Target, an ASCH domain-containing protein from the Terrabacteria group: MYGLFMIEPYGSLILDGFKSYDARSYSTNIRGKIAIIDSKTHLIKGYVTLTDVKEISFKEYVVWHNDAYKDFEIVNNQPSKKYYAWILEKPIKENKKIKVQRLSRNPWINLEGLNGNFEKK

Starting binder, a 74-residue minibinder: EEEEEEEEIEAALEQFERIIRILLKIQALLPDLAELVLREIEINIRYLSSKYGMSPEELRRKVARIRREVRAAQ

Backbone model:
Amino acid sequence: MYGLFMIEPYGSLILDGFKSYDARSYSTNIRGKIAIIDSKTHLIKGYVTLTDVKEISFKEYVVWHNDAYKDFEIVNNQPSKKYYAWILEKPIKENKKIKVQRLSRNPWINLEGLNGNFEKK
Amino acid sequence: EEEEEEEEIEAALEQFERIIRILLKIQALLPDLAELVLREIEINIRYLSSKYGMSPEELRRKVARIRREVRAAQ
Repeated sequence: MYGLFMIEPYGSLILDGFKSYDARSYSTNIRGKIAIIDSKTHLIKGYVTLTDVKEISFKEYVVWHNDAYKDFEIVNNQPSKKYYAWILEKPIKENKKIKVQRLSRNPWINLEGLNGNFEKK
Repeated sequence: EEEEEEEEIEAALEQFERIIRILLKIQALLPDLAELVLREIEINIRYLSSKYGMSPEELRRKVARIRREVRAAQ
């Protein structure tokens, strides 16, 4: 199972059912059940099913992406760049305190390698 | 327990105000995004109202204040 690092409030919005997508500047071929990990605390917040990746407009990306203001000058100067909505369904909250170690800026982490198998102990 | 919940509420309100300010600055720079911005603001209002029982009317008053601040900084 892969984990995806996500900043607040978007992880909570998705896991509480207020959004079913996450706006990203890149695509992925990863599909199926993934963990949502808080980028600040590194705690697993819950799980979703990544079902699709759809191309979205610059305008949609700029409004939907949490850090869009920090990157606004860069994004606004790249109007032909492709942007994506990752479709996330079937949210399940994690109640256990499961902390992961982030060793890179990669938004993905392979949880199968953490302490052997990923377990909810 | 009440202290921990109050800290969570305060942090959520700070994040709400930060996100609303970003959205309203985007709208000011790109006025044709107004509909998308308003929908995103409503999602955030509904989230805080649902999770913490905050008044939607009070949250909308905060949005209106932040909008005035953003306009004044132009």

The site is largely helical. On one side, target P9, S12, L13 and D16 lead to the loop residues F18 and K19. On the other, target K59, V62, V63, Y69 and F72 offer a mostly nonpolar surface. The binder's first helix runs from target E8 and P9 toward Y69 and F72, and its second returns from K59 across V63 to F18 and D16.

All structures and outcomes here are computed by comparing predicted complexes, and none is measured. Each variant is built on and compared with the template, the best design so far.

With Q15R, predicted affinity is lower. Binder Q15, in the first helix, hydrogen bonds to the backbone of target E8 and rests on P9. Arginine only lies against E8, with no salt bridge, so the lost contacts may account for the drop.

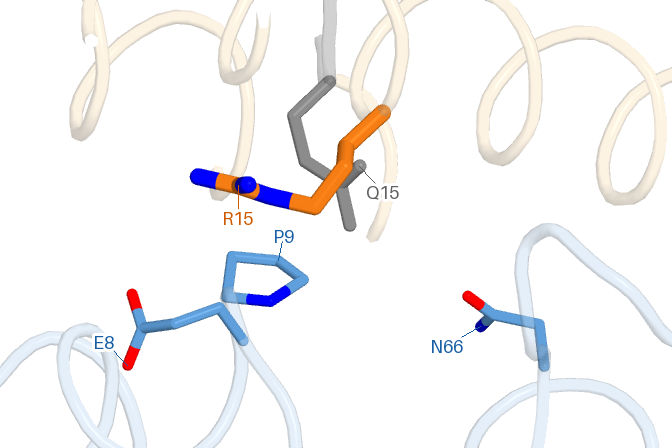
Q15R near target E8, P9 and N66, with the old side chain gray, the new one orange and target residues blue. Throughout, dashed lines are the polar contacts of just the one model drawn; the text counts only contacts that most of the models share.

I26P with I43T makes the modelled interaction much weaker. Binder I26 sits on target V62 and I43 on target K19, but the variant cannot be placed reliably. Proline may disrupt the first helix, though the two effects cannot be separated.

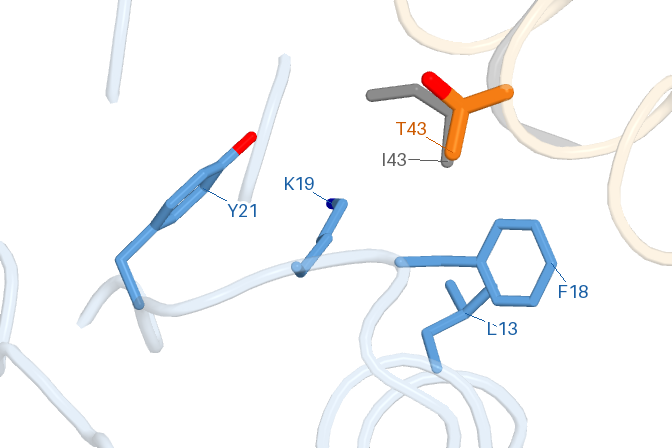
I43T overlaid on the template's pose, near target L13, F18, K19 and Y21.

The pair L33W and R46I is predicted to be strongly deleterious, and no dependable complex emerges. In the second helix, binder L33 meets target K59 and V63, while R46 lies against target F18. Tryptophan may be too bulky, or isoleucine too short.

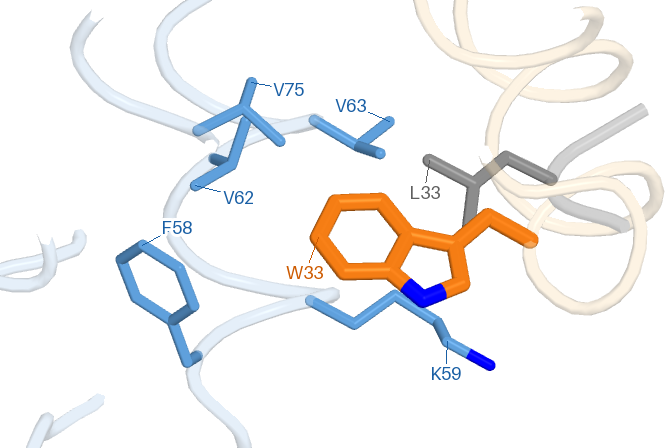
L33W among target F58, K59, V62, V63 and V75.

Under Q15H and N44S, the modelled interface deteriorates sharply. The binding mode becomes uncertain. The variant removes the glutamine that bonds to target E8 and shortens binder N44, which only grazes target P9 and L13. Either could be responsible.

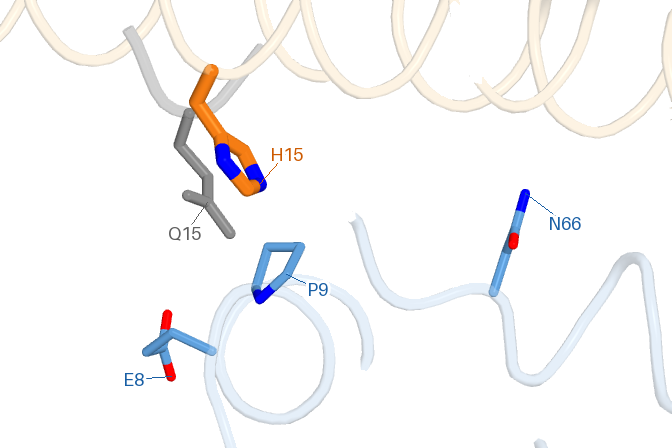
Q15H beside target E8, P9 and N66.

V37L gives a much lower predicted affinity. Binder V37 hardly reaches target V63, yet adding one carbon leaves the placement unresolved. So slight a contact does not explain so large an effect.

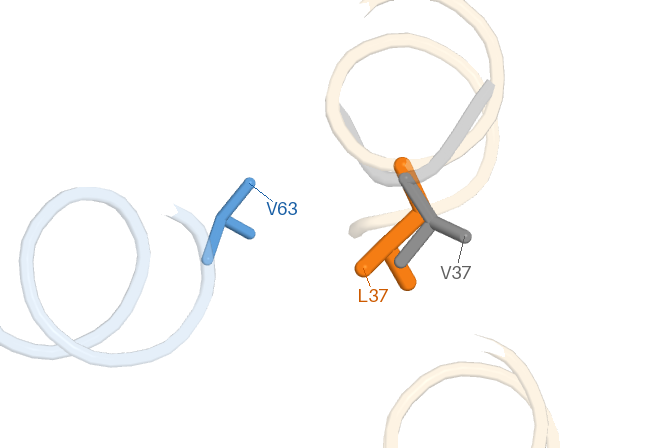
V37L next to target V63.

Combining I19A and R46K makes the modelled interaction far weaker, with no trustworthy pose. Binder I19 covers target P9 and N66, and alanine plausibly leaves a gap. Lysine keeps the charge of binder R46 but lacks its flat guanidinium group, which can lie against a ring such as target F18.

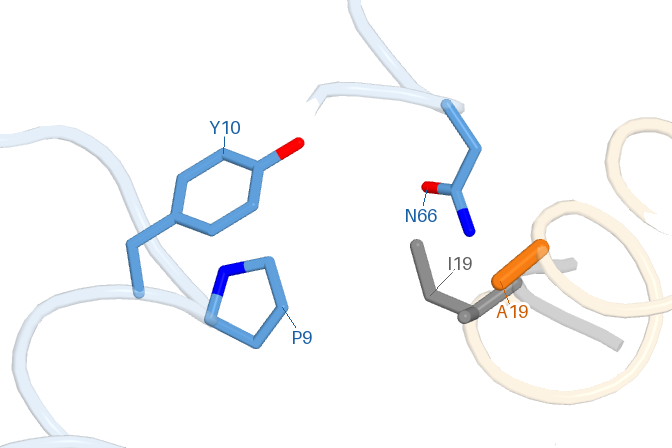
I19A facing target P9, Y10 and N66.

D32E with I43T is predicted to be deleterious. The longer binder E32 forms a salt bridge with target K59, which aspartate scarcely reached. Binder T43 touches target F18 as well as K19, while binder L36 loses target E60. A smaller, more polar side chain at 43 may cost more than the bridge gains.

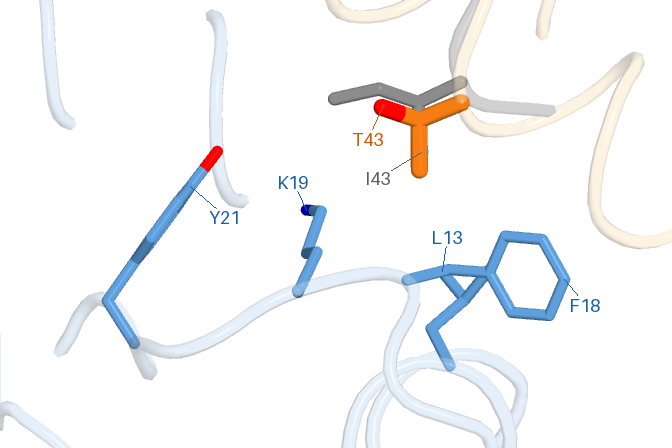
I43T among target L13, F18, K19 and Y21.

With N44H, the modelled interface improves greatly, and this variant becomes the template. Like the asparagine, binder H44 only brushes target P9 and L13, but it also reaches Y10. Its ring may fill this space better, although such light contacts do not fully explain the gain.

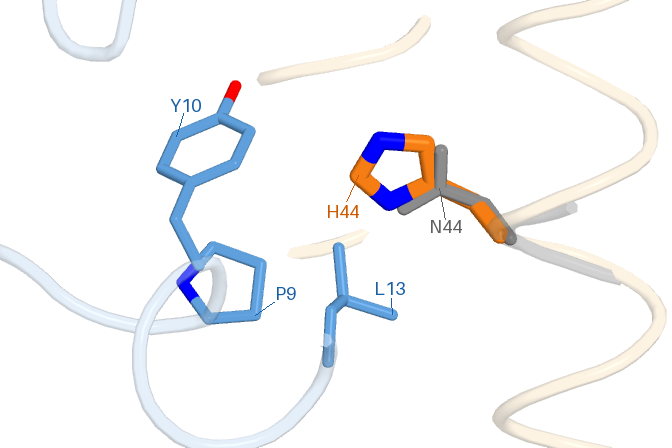
N44H beside target P9, Y10 and L13.

L30M is predicted to be neutral and is not kept. In the current template, binder L30, in the loop between the helices, has no consistent target partner. Methionine reaches target F58, K59 and F72, so added contact does not always bring a predicted gain.

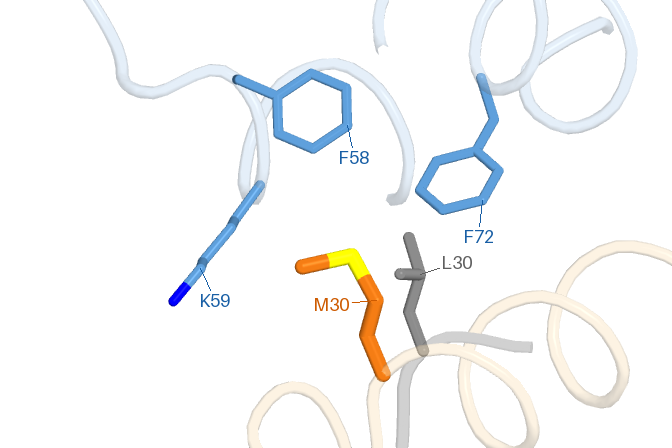
L30M near target F58, K59 and F72.

For L23G with I26F, predicted affinity is much lower. Binder F26 spreads over target V62, A68 and F72, where isoleucine met F72, and binder D32 now touches target K59. Glycine, however, gives up the contact of binder L23 with target V63 and is a poor helix former. That loss may dominate, though the phenylalanine could also contribute.

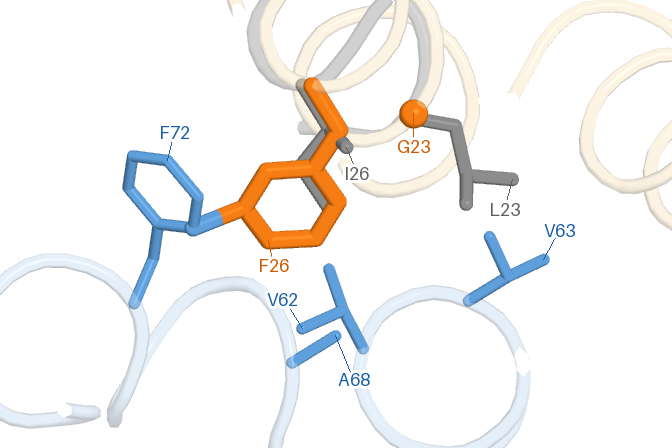
I26F and L23G opposite target V62, V63, A68 and F72.

I19M, L36W, V37E and R46M together make the modelled interface deteriorate severely. No reliable arrangement is found. The variant alters binder I19 on target P9 and binder R46 on target F18. It also puts a bulky ring where binder L36 fits against target K59, E60 and V63, with a new charge next door. No single cause can be assigned.

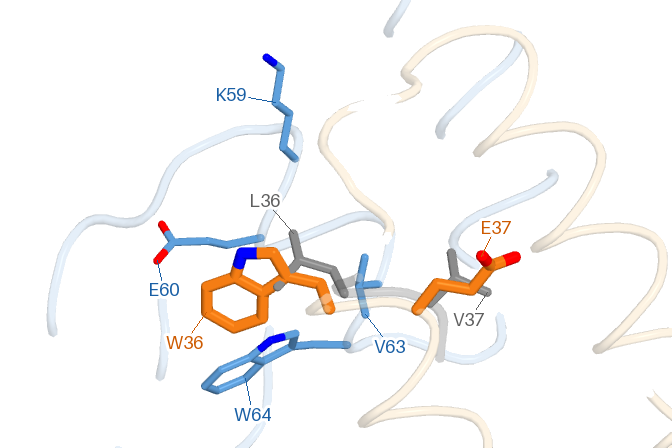
L36W and V37E near target K59, E60, V63 and W64.

S50M leaves predicted affinity about the same, so the template stands. Serine and methionine both rest on target F18 from the binder's second helix, and the longer chain finds no new partner.

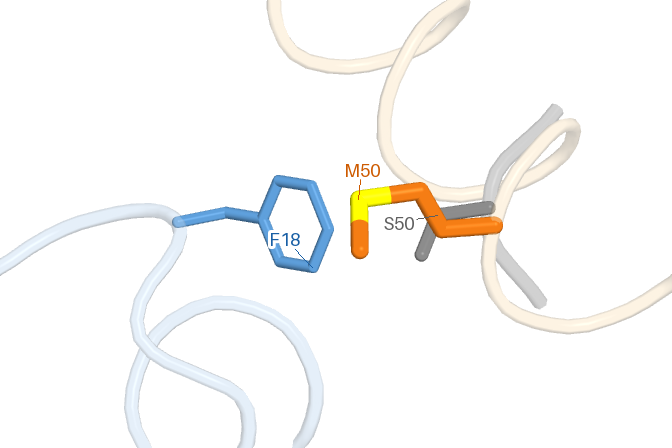
S50M against target F18.

With V37L and Y47H, the modelled interaction is essentially unchanged, and neither is kept. Binder L37 now sits against target V63. Binder H47 retains tyrosine's contacts with target S12, L13 and F18 and adds a hydrogen bond to D16, which also pairs with binder K51. V37L was very costly alone, so either this template tolerates it or H47 offsets it.

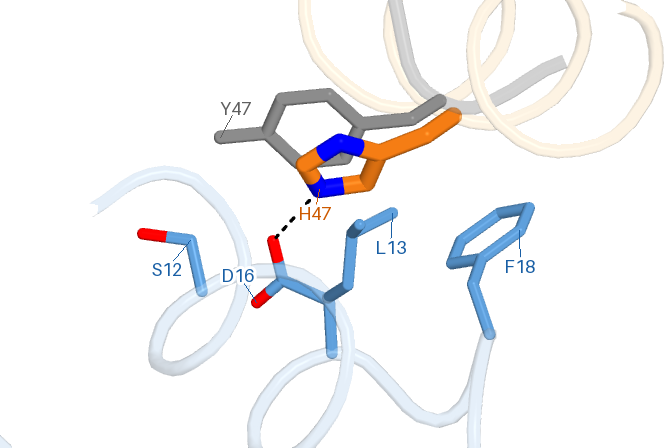
Y47H among target S12, L13, D16 and F18.

I43F is predicted to be highly deleterious. Phenylalanine lies against target K19 just as isoleucine does, so the contacts alone offer no explanation. The rigid ring may fit poorly beside this target loop.

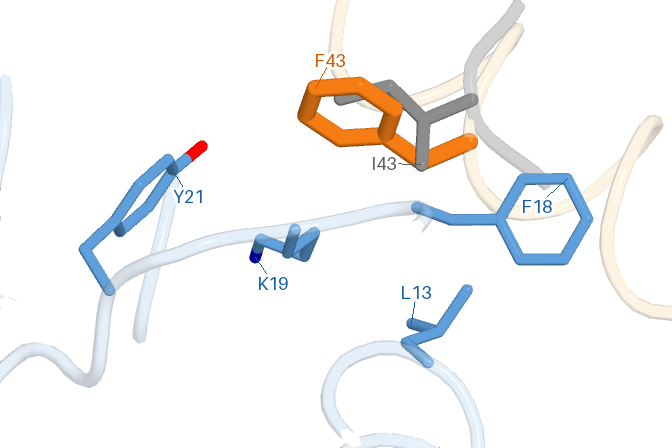
I43F near target L13, F18, K19 and Y21.

Q15A with Y47W makes the modelled interaction stronger, and both enter the template. Binder A15 gives up target E8 and P9. Binder W47 keeps target S12, L13 and F18, extends to P9 and hydrogen bonds to D16. Binder I43 also gains target F18, and binder K51 forms a salt bridge with target D16. The indole, with its broad face and NH donor, is the likelier source of the gain, but it is not tested alone.

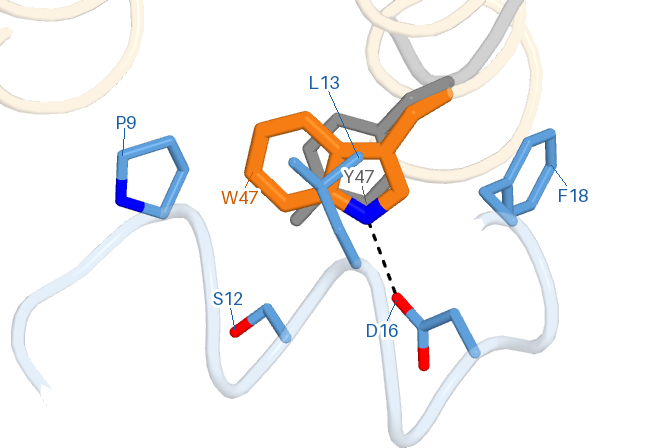
Y47W among target P9, S12, L13, D16 and F18.

After I26V, L33H, L36V and E40L, predicted affinity is far lower, and the pose is in doubt. The first three shrink or add polarity to binder side chains lying on target V62, K59, E60 and V63. The last removes the acid that pairs with target K19. Any of these could undermine the middle of the interface.

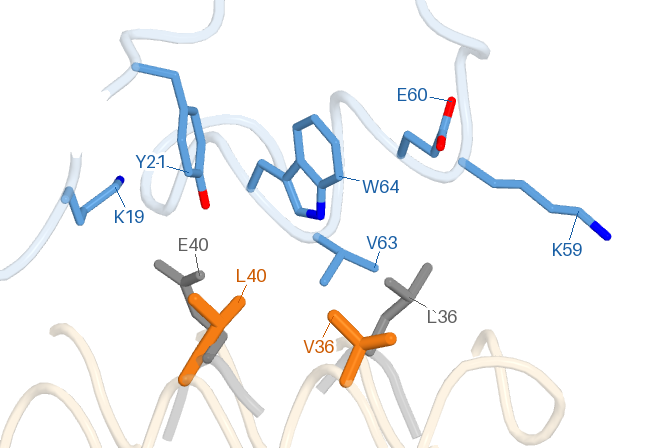
E40L and L36V facing target K19, Y21, K59, E60, V63 and W64.

With E7R, A15R, I22G and D32E, the modelled interface improves, and all four are carried forward. Binder position 7 has no regular target contact before or after. Binder R15 reaches target E8, G22 gives up most of the contact with target Y69, and E32 keeps the salt bridge to target K59 that D32 makes in this template. These contacts do not single out a cause. R15 and E32 both appeared in poorer variants earlier, so their value may depend on context.

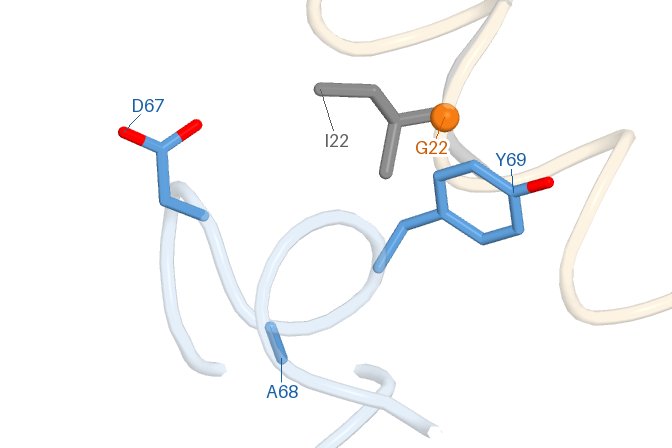
I22G beside target D67, A68 and Y69.

R15Y, G22E, E32P and K51R together make the modelled interaction weaker, and the template is retained. Binder Y15 touches target P9 as well as E8, while E22, like glycine, only skims target Y69. Binder P32 loses the bridge to target K59. Binder R51 still pairs with target D16 but approaches the like charge of target K93, and binder H44 loses target Y10. Any of these last three effects could explain the decline.

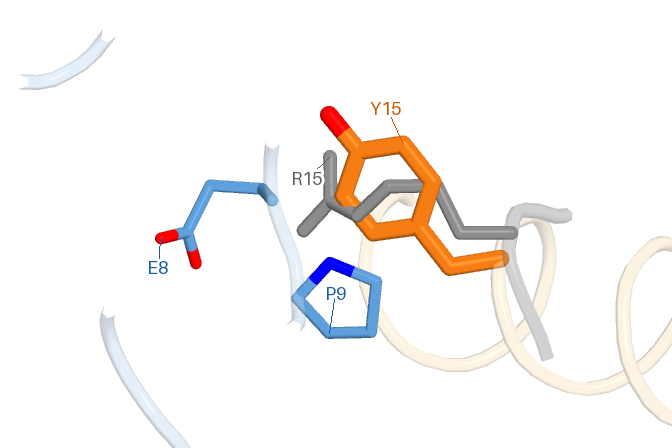
R15Y next to target E8 and P9.

The best design overall carries E7R, Q15R, I22G, D32E, N44H and Y47W. Its interface is modelled with confidence, and its predicted affinity is much higher than that of the starting binder: EEEEEEREIEAALERFERIIRGLLKIQALLPELAELVLREIEIHIRWLSSKYGMSPEELRRKVARIRREVRAAQ

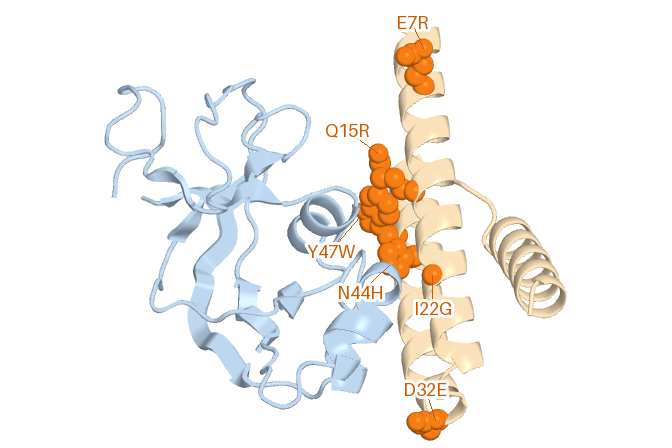
The final complex, with the target pale blue, the binder pale orange and side chains that differ from the start as orange spheres.

Against this target, the predictions favor rings on the patch formed by target P9, Y10, S12, L13 and F18. Histidine at binder 44 is the only gain traced to a single replacement, and tryptophan at 47 suits the patch while donating a hydrogen bond to target D16. Binder 43 does best as isoleucine, with phenylalanine clearly disfavored and threonine seen only in poorer variants. Medium aliphatic side chains are also favored at binder 19, against target P9 and Y10, and at 23, 26, 33 and 36, over target K59, V62 and V63.

Around this core, the best model pairs binder E32 with target K59, E40 with target K19, K51 with target D16 and R18 with target D67, and keeps binder R46 on target F18. Binder 15, 22, 30 and 50 appear more tolerant. The predictions argue against proline in the helices, against shrinking the aliphatic core and against tryptophan at 33 or 36, although those warnings all come from variants with several replacements.